The target is the large polyvalent protein-associated domain-containing protein from bacteria.

Target sequence: MDDILNKDERFRYMLLDRMRTDCEYYLGNGGRNARELWAGDEQLQIEYMVALYNSFDEDSKPQWLTLDEIYEFKELMCDNSYK

Starting nanobody, numbered sequentially along the chain, as is the target: QVKLQQSGGGLVQPGGSLRLSCAASESIRNIFAMGWYRQAPGNQRELVATITSRGNTMYADSVKGRFTISRDNAKNTVYLQMNNLEPGDTAVYYCNLLRLFGRRGFEDYWGQGTQVTVSS

In silico complex, binder last:
Amino acid sequence: MDDILNKDERFRYMLLDRMRTDCEYYLGNGGRNARELWAGDEQLQIEYMVALYNSFDEDSKPQWLTLDEIYEFKELMCDNSYK
Amino acid sequence: QVKLQQSGGGLVQPGGSLRLSCAASESIRNIFAMGWYRQAPGNQRELVATITSRGNTMYADSVKGRFTISRDNAKNTVYLQMNNLEPGDTAVYYCNLLRLFGRRGFEDYWGQGTQVTVSS
């Protein structure tokens, strides 16, 4: 976790963009396969995304993602009722 | 290894425009970020602009409204359109590519740099 949070703003922005894309693929054509997630695990993916999102100052937050959307991914990805 | 070929740059008067190009030797369709950094003499390298594979952009405050980053995935190329150039934009501009490789892997690749000089 700390190794990615110590990266510059560009890296953190890009990784968060990728991780959102991973979640969309996971829930769609990726067949809920955790291997398609950059973090490799549903819970860890969400933890990374929350940490990355919160690492931006308020005026630098990505305009294409909200914390609410990240928690929606958590509900869809980490709920065992989908097994 | 990914190779980055930069082009563009040069000498321009204040208020002028330049367009920088950076072509990757491999497909950038699965590459998550390309962008531009710059370094003036005596300063640290700083982020200028970046664009994700989804088309999301981020700009340094000093260039917002003047610079536009774009990408052409079919040509594996990223562009930086620089308008209303100021003497403070004088620097060597470096193309950068971030590739996420394997699970939790990442690789940074850098171009050789191109000089941009804004002088009256």

All structures and binding effects described here are predicted by a model, and none is an experimental finding.

The starting nanobody has no reliable pose, so its CDR3 residue L100 has no contacts we can assign. What does L100F do?

Result: The mutant is superior by the score and becomes the template. A pose emerges in which F100 rests against target F11, M14, L15 and R18. The larger, flat ring probably anchors the loop on this mostly hydrophobic stretch of helix.

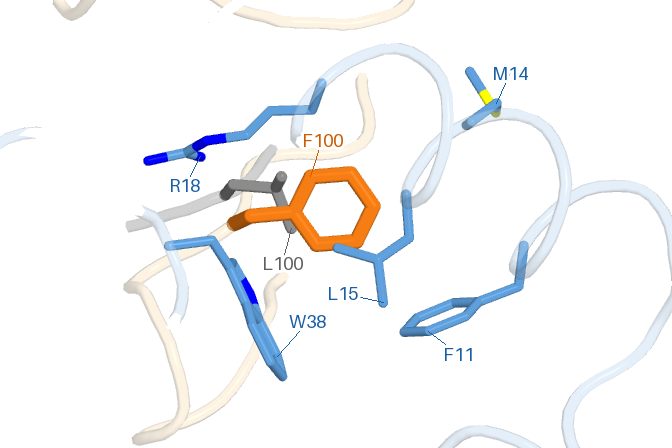
L100F is shown with target F11, M14, L15, R18 and W38, with the old side chain gray, the new one orange and target residues blue. In every panel, a dashed line is a polar contact in that particular model; a bond that most other predictions lack is treated as absent in the text.

Binder M34 in CDR1 grazes target M14, T50 in CDR2 packs against it, and G102 in CDR3 makes a backbone hydrogen bond to target W38. How does M34I+T50Y+G102F fare?

Result: It is far inferior by the score, and the pose is no longer reliable. Two small interface residues become aromatic, so crowding is plausible, but no contacts remain to show which mutation is responsible.

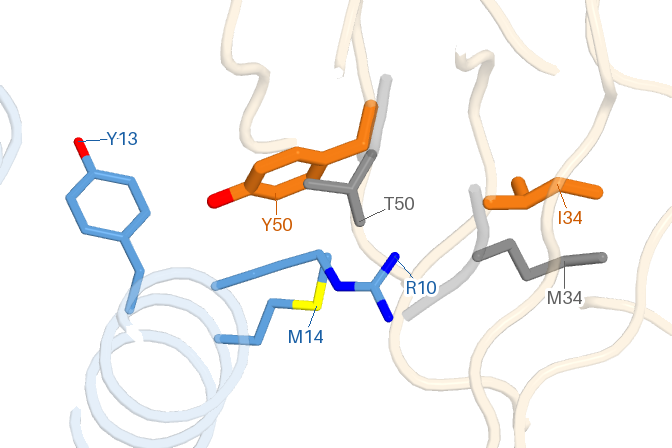
T50Y and M34I are shown with target R10, Y13 and M14.

Binder F32 in CDR1 has no lasting contact. T52 in CDR2 touches target Y13, M14 and D17, hydrogen-bonding to the last, and R103 in CDR3 lies on target W38, A39 and L44. What follows from F32Y+T52S+R103S?

Result: By the score this mutant is far superior, and it is the new template. Y32 packs on target D17 and R18 and hydrogen-bonds to their backbones, as well as to D17 and T21. S52 keeps the D17 bond. S103 makes little contact, while binder R104 gains a backbone bond with target W38. Recruiting CDR1 probably helps, although the three mutations share the credit.

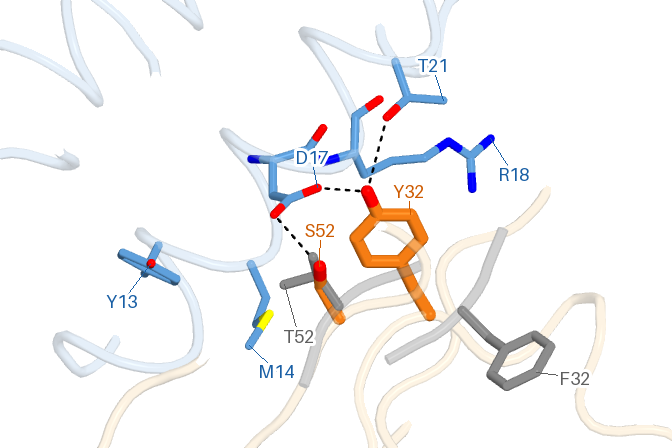
F32Y and T52S appear beside target Y13, M14, D17, R18 and T21.

Binder S52 touches target M14 and bonds to D17. In CDR3, L98 packs on target F11, and R104 lies across W38, A39 and Y48. What about S52N+L98I+R104N?

Result: The score rates it far inferior. N52 keeps the D17 bond but leaves M14, and I98 touches R10 and F11. N104 retains its backbone bond and packing with W38 but no longer reaches A39 or Y48. Shortening this side chain may be costly, though it is not tested alone.

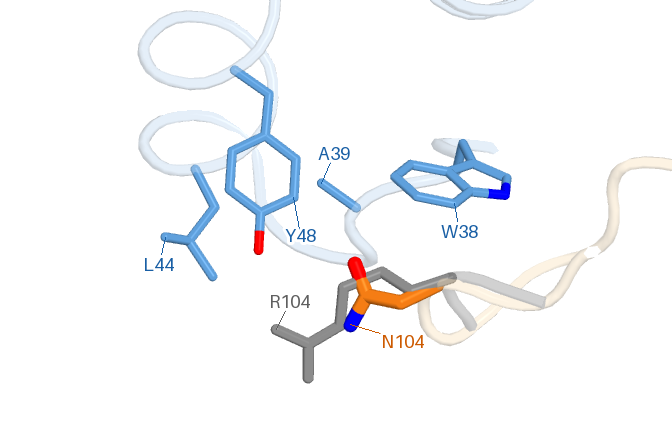
R104N is drawn with target W38, A39, L44 and Y48.

Binder R54 in CDR2 packs on target D17, hydrogen-bonds to T21 and forms a salt bridge with E24, while sitting near R20. Where does R54S leave us?

Result: We have a mutant that is superior by the score, and it takes over as template. S54 hydrogen-bonds to target D17, R20 and T21. Relief from having two positive charges close together seems to outweigh the lost salt bridge.

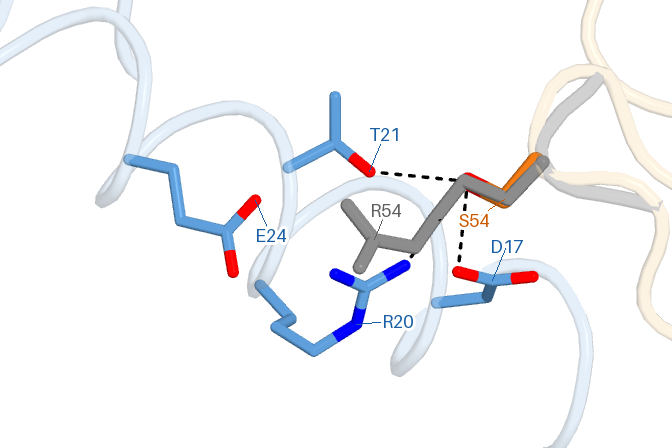
R54S is shown among target D17, R20, T21 and E24.

Binder L98 now packs on target R10 and F11. What happens with L98H?

Result: This single mutation is far inferior by the score. H98 touches the same two residues, while binder D108 loses its salt bridge with target R10. A polar ring probably suits this site less well than leucine, since burying it means giving up bonds to water.

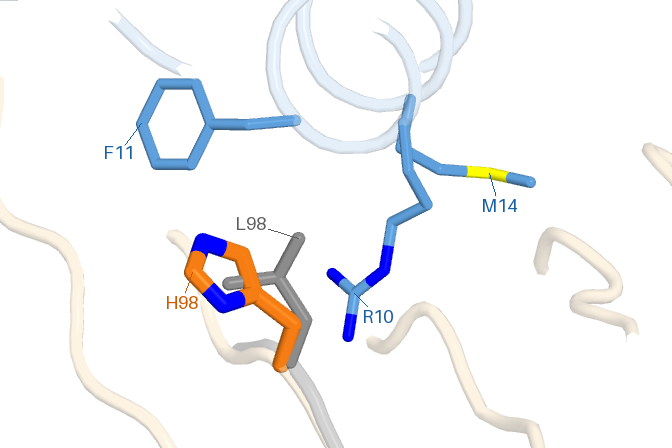
L98H is shown with target R10, F11 and M14.

Binder F106 in CDR3 lies against target K7 and F11. What is the effect of F106Y?

Result: The mutant is about level by the score, so the template stays. Y106 has the same neighbors and its hydroxyl finds no partner, suggesting that the ring does the work.

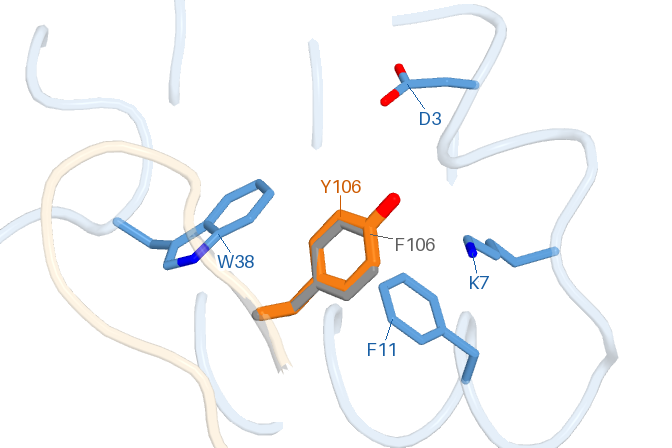
F106Y appears with target D3, K7, F11 and W38.

Binder Y32 packs on target M14, D17 and R18, with hydrogen bonds to D17 and T21. S103 only brushes target W38, and F106 rests on K7 and F11. How does Y32W+S103G+F106W compare?

Result: It proves superior by the score and is carried forward as the template. W32 bonds to the backbone of target M14 and covers M14, D17, R18 and T21. W106 extends its packing to I4, while G103 still hardly touches W38. The broader rings may bury more surface, but no single mutation can be credited.

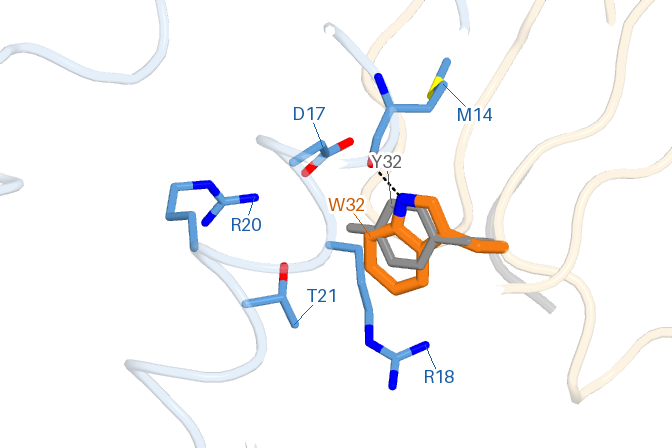
Y32W is drawn against target M14, D17, R18, R20 and T21.

Binder S52 and N56 in CDR2 both hydrogen-bond to target D17; S52 also touches M14, and N56 packs on Y13, D17 and W64. F101 in CDR3 bonds to target W38 through its backbone. What comes of S52T+N56L+F101A?

Result: The combination is far inferior by the score. T52 still touches M14, L56 leaves Y13, and neither bonds to D17. A101 keeps the backbone bond. Depriving the target's aspartate of two partners at once is a plausible cause, though removing the F101 ring could also matter.

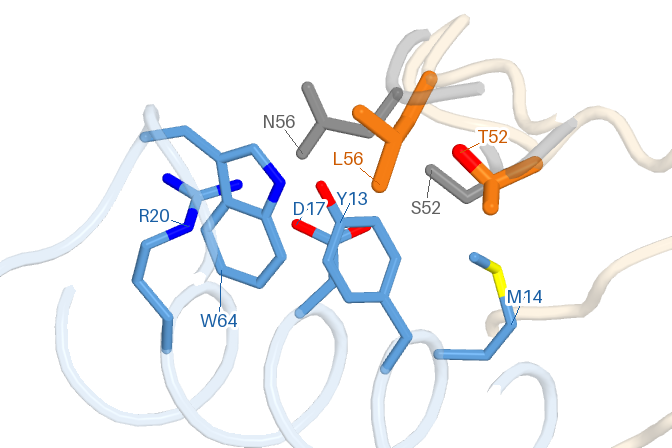
N56L and S52T are shown with target Y13, M14, D17, R20 and W64.

Binder F100 sits among target F11, M14, L15 and R18, with a backbone bond to R18. What does F100Y bring?

Result: By the score, it is inferior. Y100 keeps those contacts and adds hydrogen bonds to the backbones of target F11 and L15, while binder T50 loses its bond to target R10. The new bonds may not repay the cost of burying a hydroxyl in a hydrophobic site.

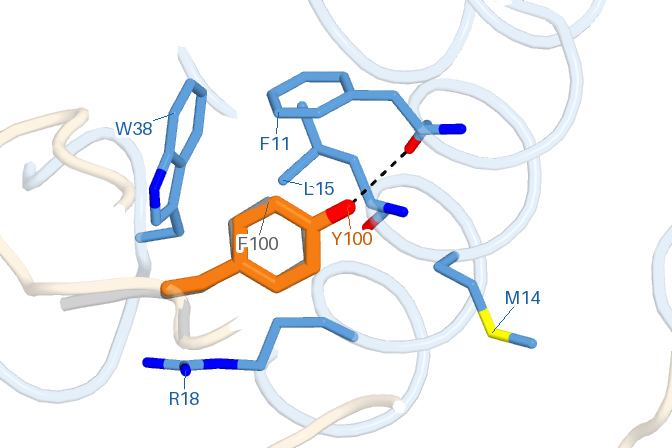
F100Y appears among target F11, M14, L15, R18 and W38.

Binder F101 makes its backbone bond to target W38, G102 grazes that residue, and W106 covers I4, K7 and F11. How does F101E+G102N+W106R turn out?

Result: The score marks it as far inferior. E101 keeps the backbone bond, and N102 bonds to target R18 and the R35 backbone. R106 forms a salt bridge with target D8, but leaves I4 and K7 and approaches the positive R10. Binder R104 also loses its backbone bond with W38. The added polar contacts apparently cannot offset lost packing and charge repulsion.

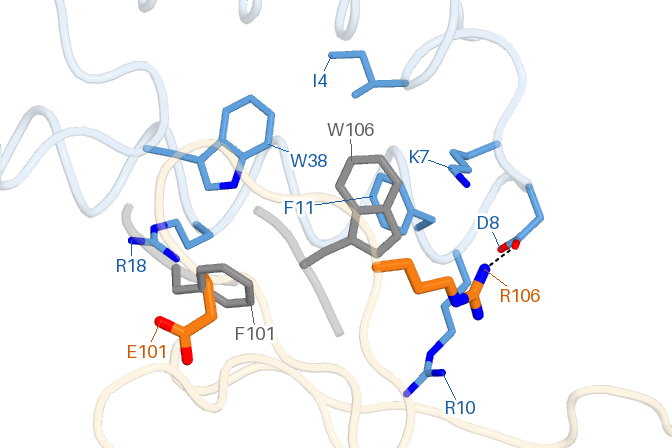
W106R and F101E are drawn with target I4, K7, D8, R10, F11, R18 and W38.

Binder W32 spans the target helix from M14 to T21. T50 touches target R10 and M14, bonding to R10, and S52 touches M14 and bonds to D17. What do we get from W32D+T50W+S52H?

Result: We get a mutant far inferior by the score. D32 has only a salt bridge with target R18. W50 keeps its packing but loses the hydrogen bond, and H52 gains contacts with R18 and the M14 backbone. Losing the broad ring at 32 probably hurts, and the bulk at 50 may too, as T50Y also appeared in a far inferior mutant.

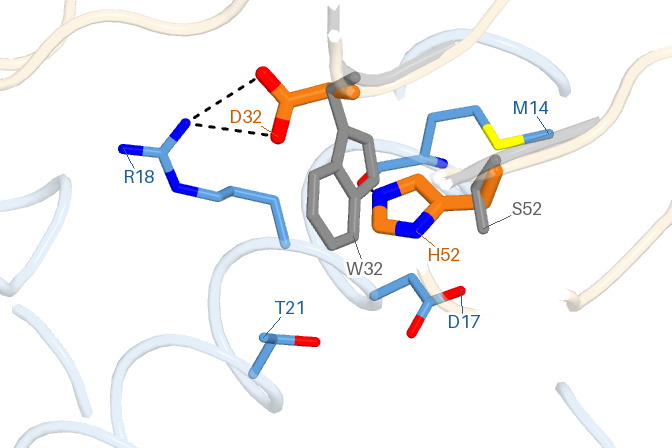
S52H and W32D are shown with target M14, D17, R18 and T21.

Binder T50 and S52 both touch target M14 and bond to R10 and D17 respectively. N96 in CDR3 also hydrogen-bonds to target R10. What is the outcome of T50N+S52N+N96D?

Result: The score is essentially unchanged, and the template stands. N50 and N52 keep their hydrogen bonds but leave M14, while D96 forms a salt bridge with R10. Gains and losses may cancel. Asparagine at 52 is tolerated here, so it need not have caused the drop with S52N+L98I+R104N.

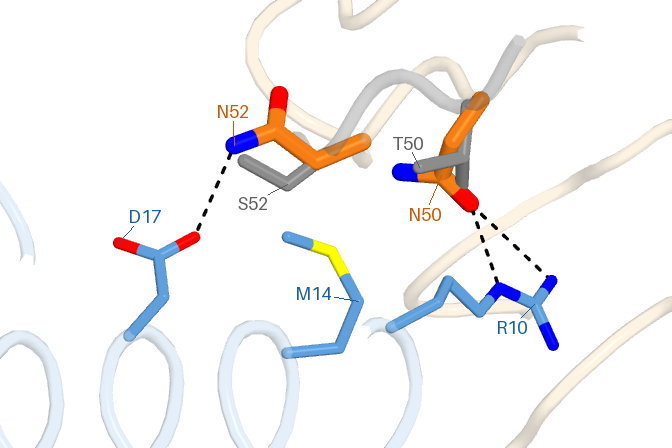
T50N and S52N appear beside target R10, M14 and D17.

Binder T57 in CDR2 hydrogen-bonds to target Y13 through its backbone. Does T57M make a difference?

Result: Mutant and template are comparable by the score, and the template is kept. M57 makes the same bond, which does not use the side chain.

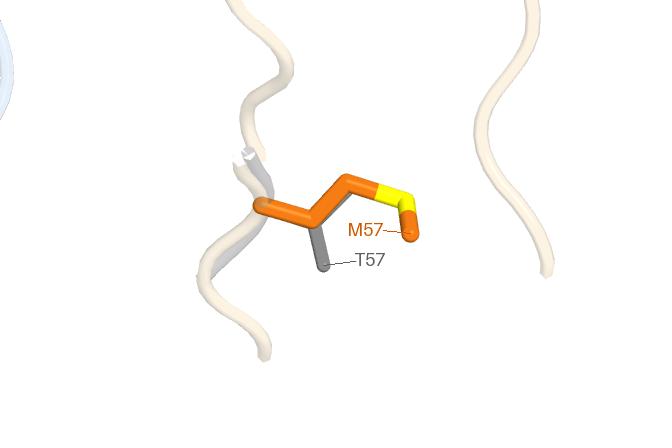
T57M is shown with no target residue near enough to draw.

Binder N56 packs on target Y13, D17 and W64 and bonds to D17. M58 in CDR2 lies on target E9, R10 and Y13, and W106 on I4, K7 and F11. What about N56V+M58Y+W106Y?

Result: It roughly ties by the score and is not adopted. V56 keeps the packing without the D17 bond, Y58 bonds to E9 but leaves R10, and Y106 touches the same residues as tryptophan. Binder W32 gains a bond to target D17, which may compensate for the one lost at 56.

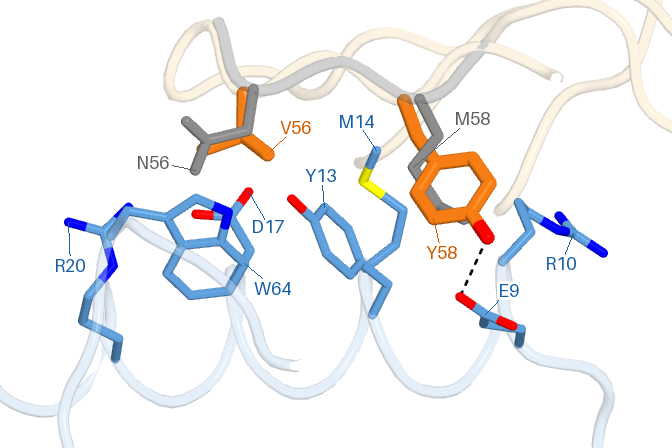
N56V and M58Y are drawn with target E9, R10, Y13, M14, D17, R20 and W64.

Binder W32 bonds to the target M14 backbone and packs as far as T21. N56 contacts target Y13, D17 and W64, and G103 skims W38. How does W32F+N56R+G103F do?

Result: This mutant is inferior by the score. F32 loses the backbone bond and the T21 contact, and F103 adds little contact despite its size. R56 forms a salt bridge with target D17 but leaves Y13 and comes near R20. The smaller ring at 32 may contribute, as may repulsion like that suspected for binder R54.

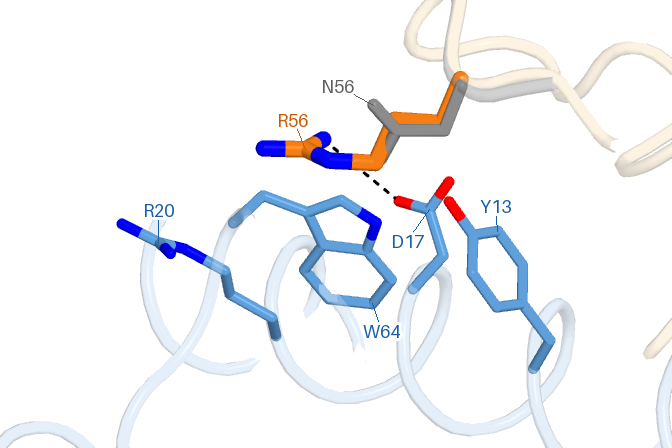
N56R is shown with target Y13, D17, R20 and W64.

Binder R104 shares a backbone bond with target W38 and stretches over W38, A39, L44 and Y48. What does R104K change?

Result: The score barely moves, so the template remains. K104 reproduces all these contacts, suggesting that arginine's particular head group is dispensable.

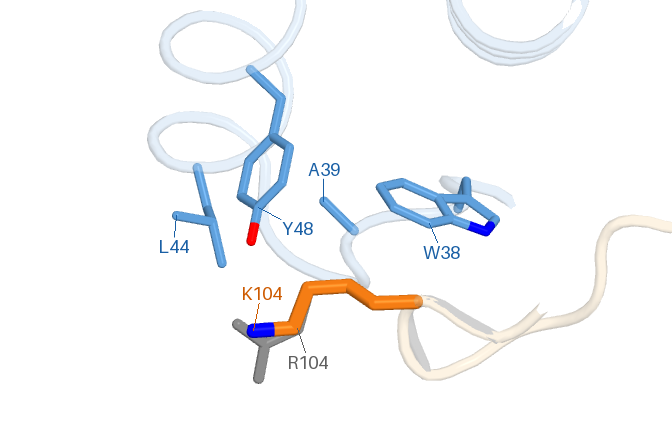
R104K appears with target W38, A39, L44 and Y48.

In CDR2, binder I51 grazes target M14 and S54 bonds to D17, while R104 in CDR3 covers target W38, A39, L44 and Y48. What happens with I51M+S54A+R104M?

Result: The mutant is on a par by the score, leaving the template in place. M51 remains peripheral, A54 only brushes D17 and T21, and M104 keeps all of arginine's contacts. Position 104 thus seems to need length more than charge. The tolerance of alanine also fits the idea that R54S helped mainly by removing arginine.

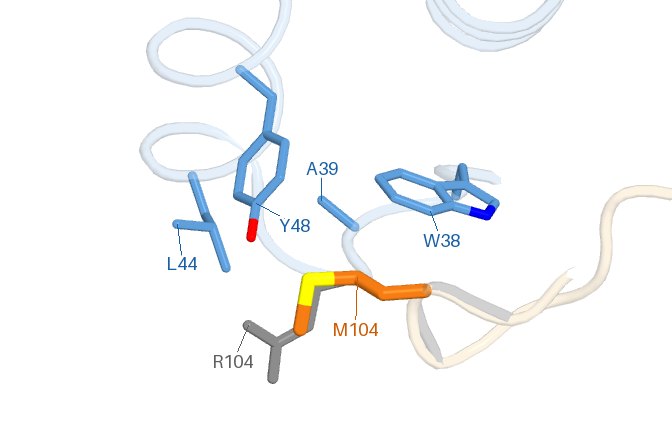
R104M is drawn against target W38, A39, L44 and Y48.

Binder T57 meets target Y13 through a backbone hydrogen bond. What is the effect of T57A?

Result: It is about equal by the score, and the template is retained. A57 keeps the bond, as methionine did, so the side chain here appears to matter little.

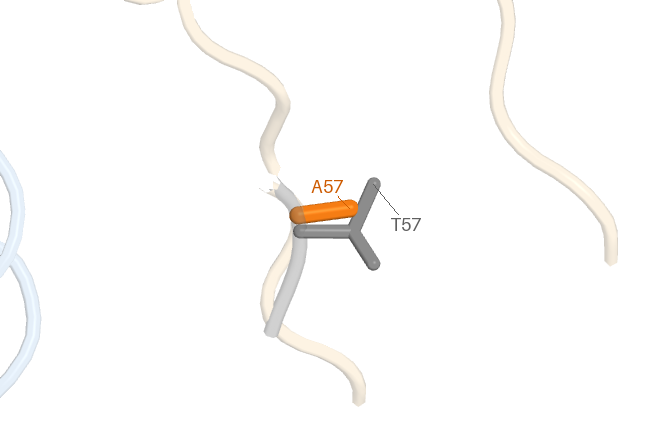
T57A is shown without target residues, none being close enough to draw.

The best design overall is the template established by Y32W+S103G+F106W. Relative to the starting nanobody it carries F32W+T52S+R54S+L100F+R103G+F106W. It is far superior by the score, and its interface is predicted with confidence.

Final sequence: QVKLQQSGGGLVQPGGSLRLSCAASESIRNIWAMGWYRQAPGNQRELVATISSSGNTMYADSVKGRFTISRDNAKNTVYLQMNNLEPGDTAVYYCNLLRFFGGRGWEDYWGQGTQVTVSS

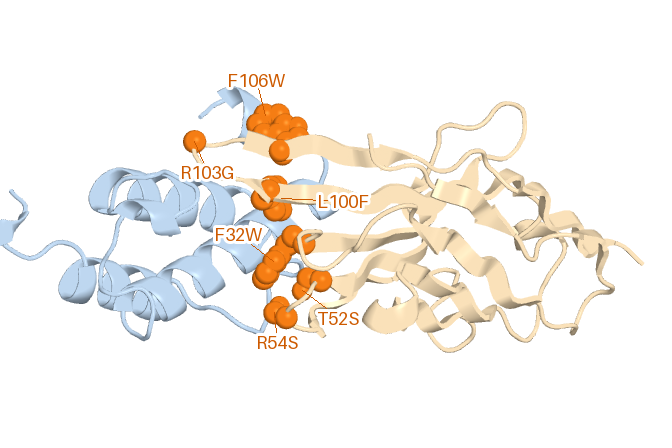
The whole final complex has the target in pale blue, the binder in pale orange and the side chains that differ from the start as orange spheres.

What, then, does this target want from a binder? The predictions favor hydrophobic and aromatic cover along the helix bearing target F11, M14, L15 and R18. That means phenylalanine at binder 100 and leucine at 98, the two best supported by single mutations, together with tryptophan at 32 and an aromatic ring at 106.

Around this core, they favor compact polar residues at binder 50 and 96 facing target R10, and at 52 and 56 facing D17, with a small neutral residue at 54. Binder 104 suits a long side chain, charged or not, across target W38, A39, L44 and Y48. The backbones of binder 101, 104 and 105 bond to target W38, and that of 57 to Y13, where the binder's side chain can vary.

The predictions disfavor histidine at 98, tyrosine at 100 and arginine at 54, near target R20. With less certainty, since these mutations came in groups, they also argue against arginine at 56, bulky rings at 50, a short side chain at 104, and trading the rings at 32 or 106 for charged residues, even when a salt bridge forms.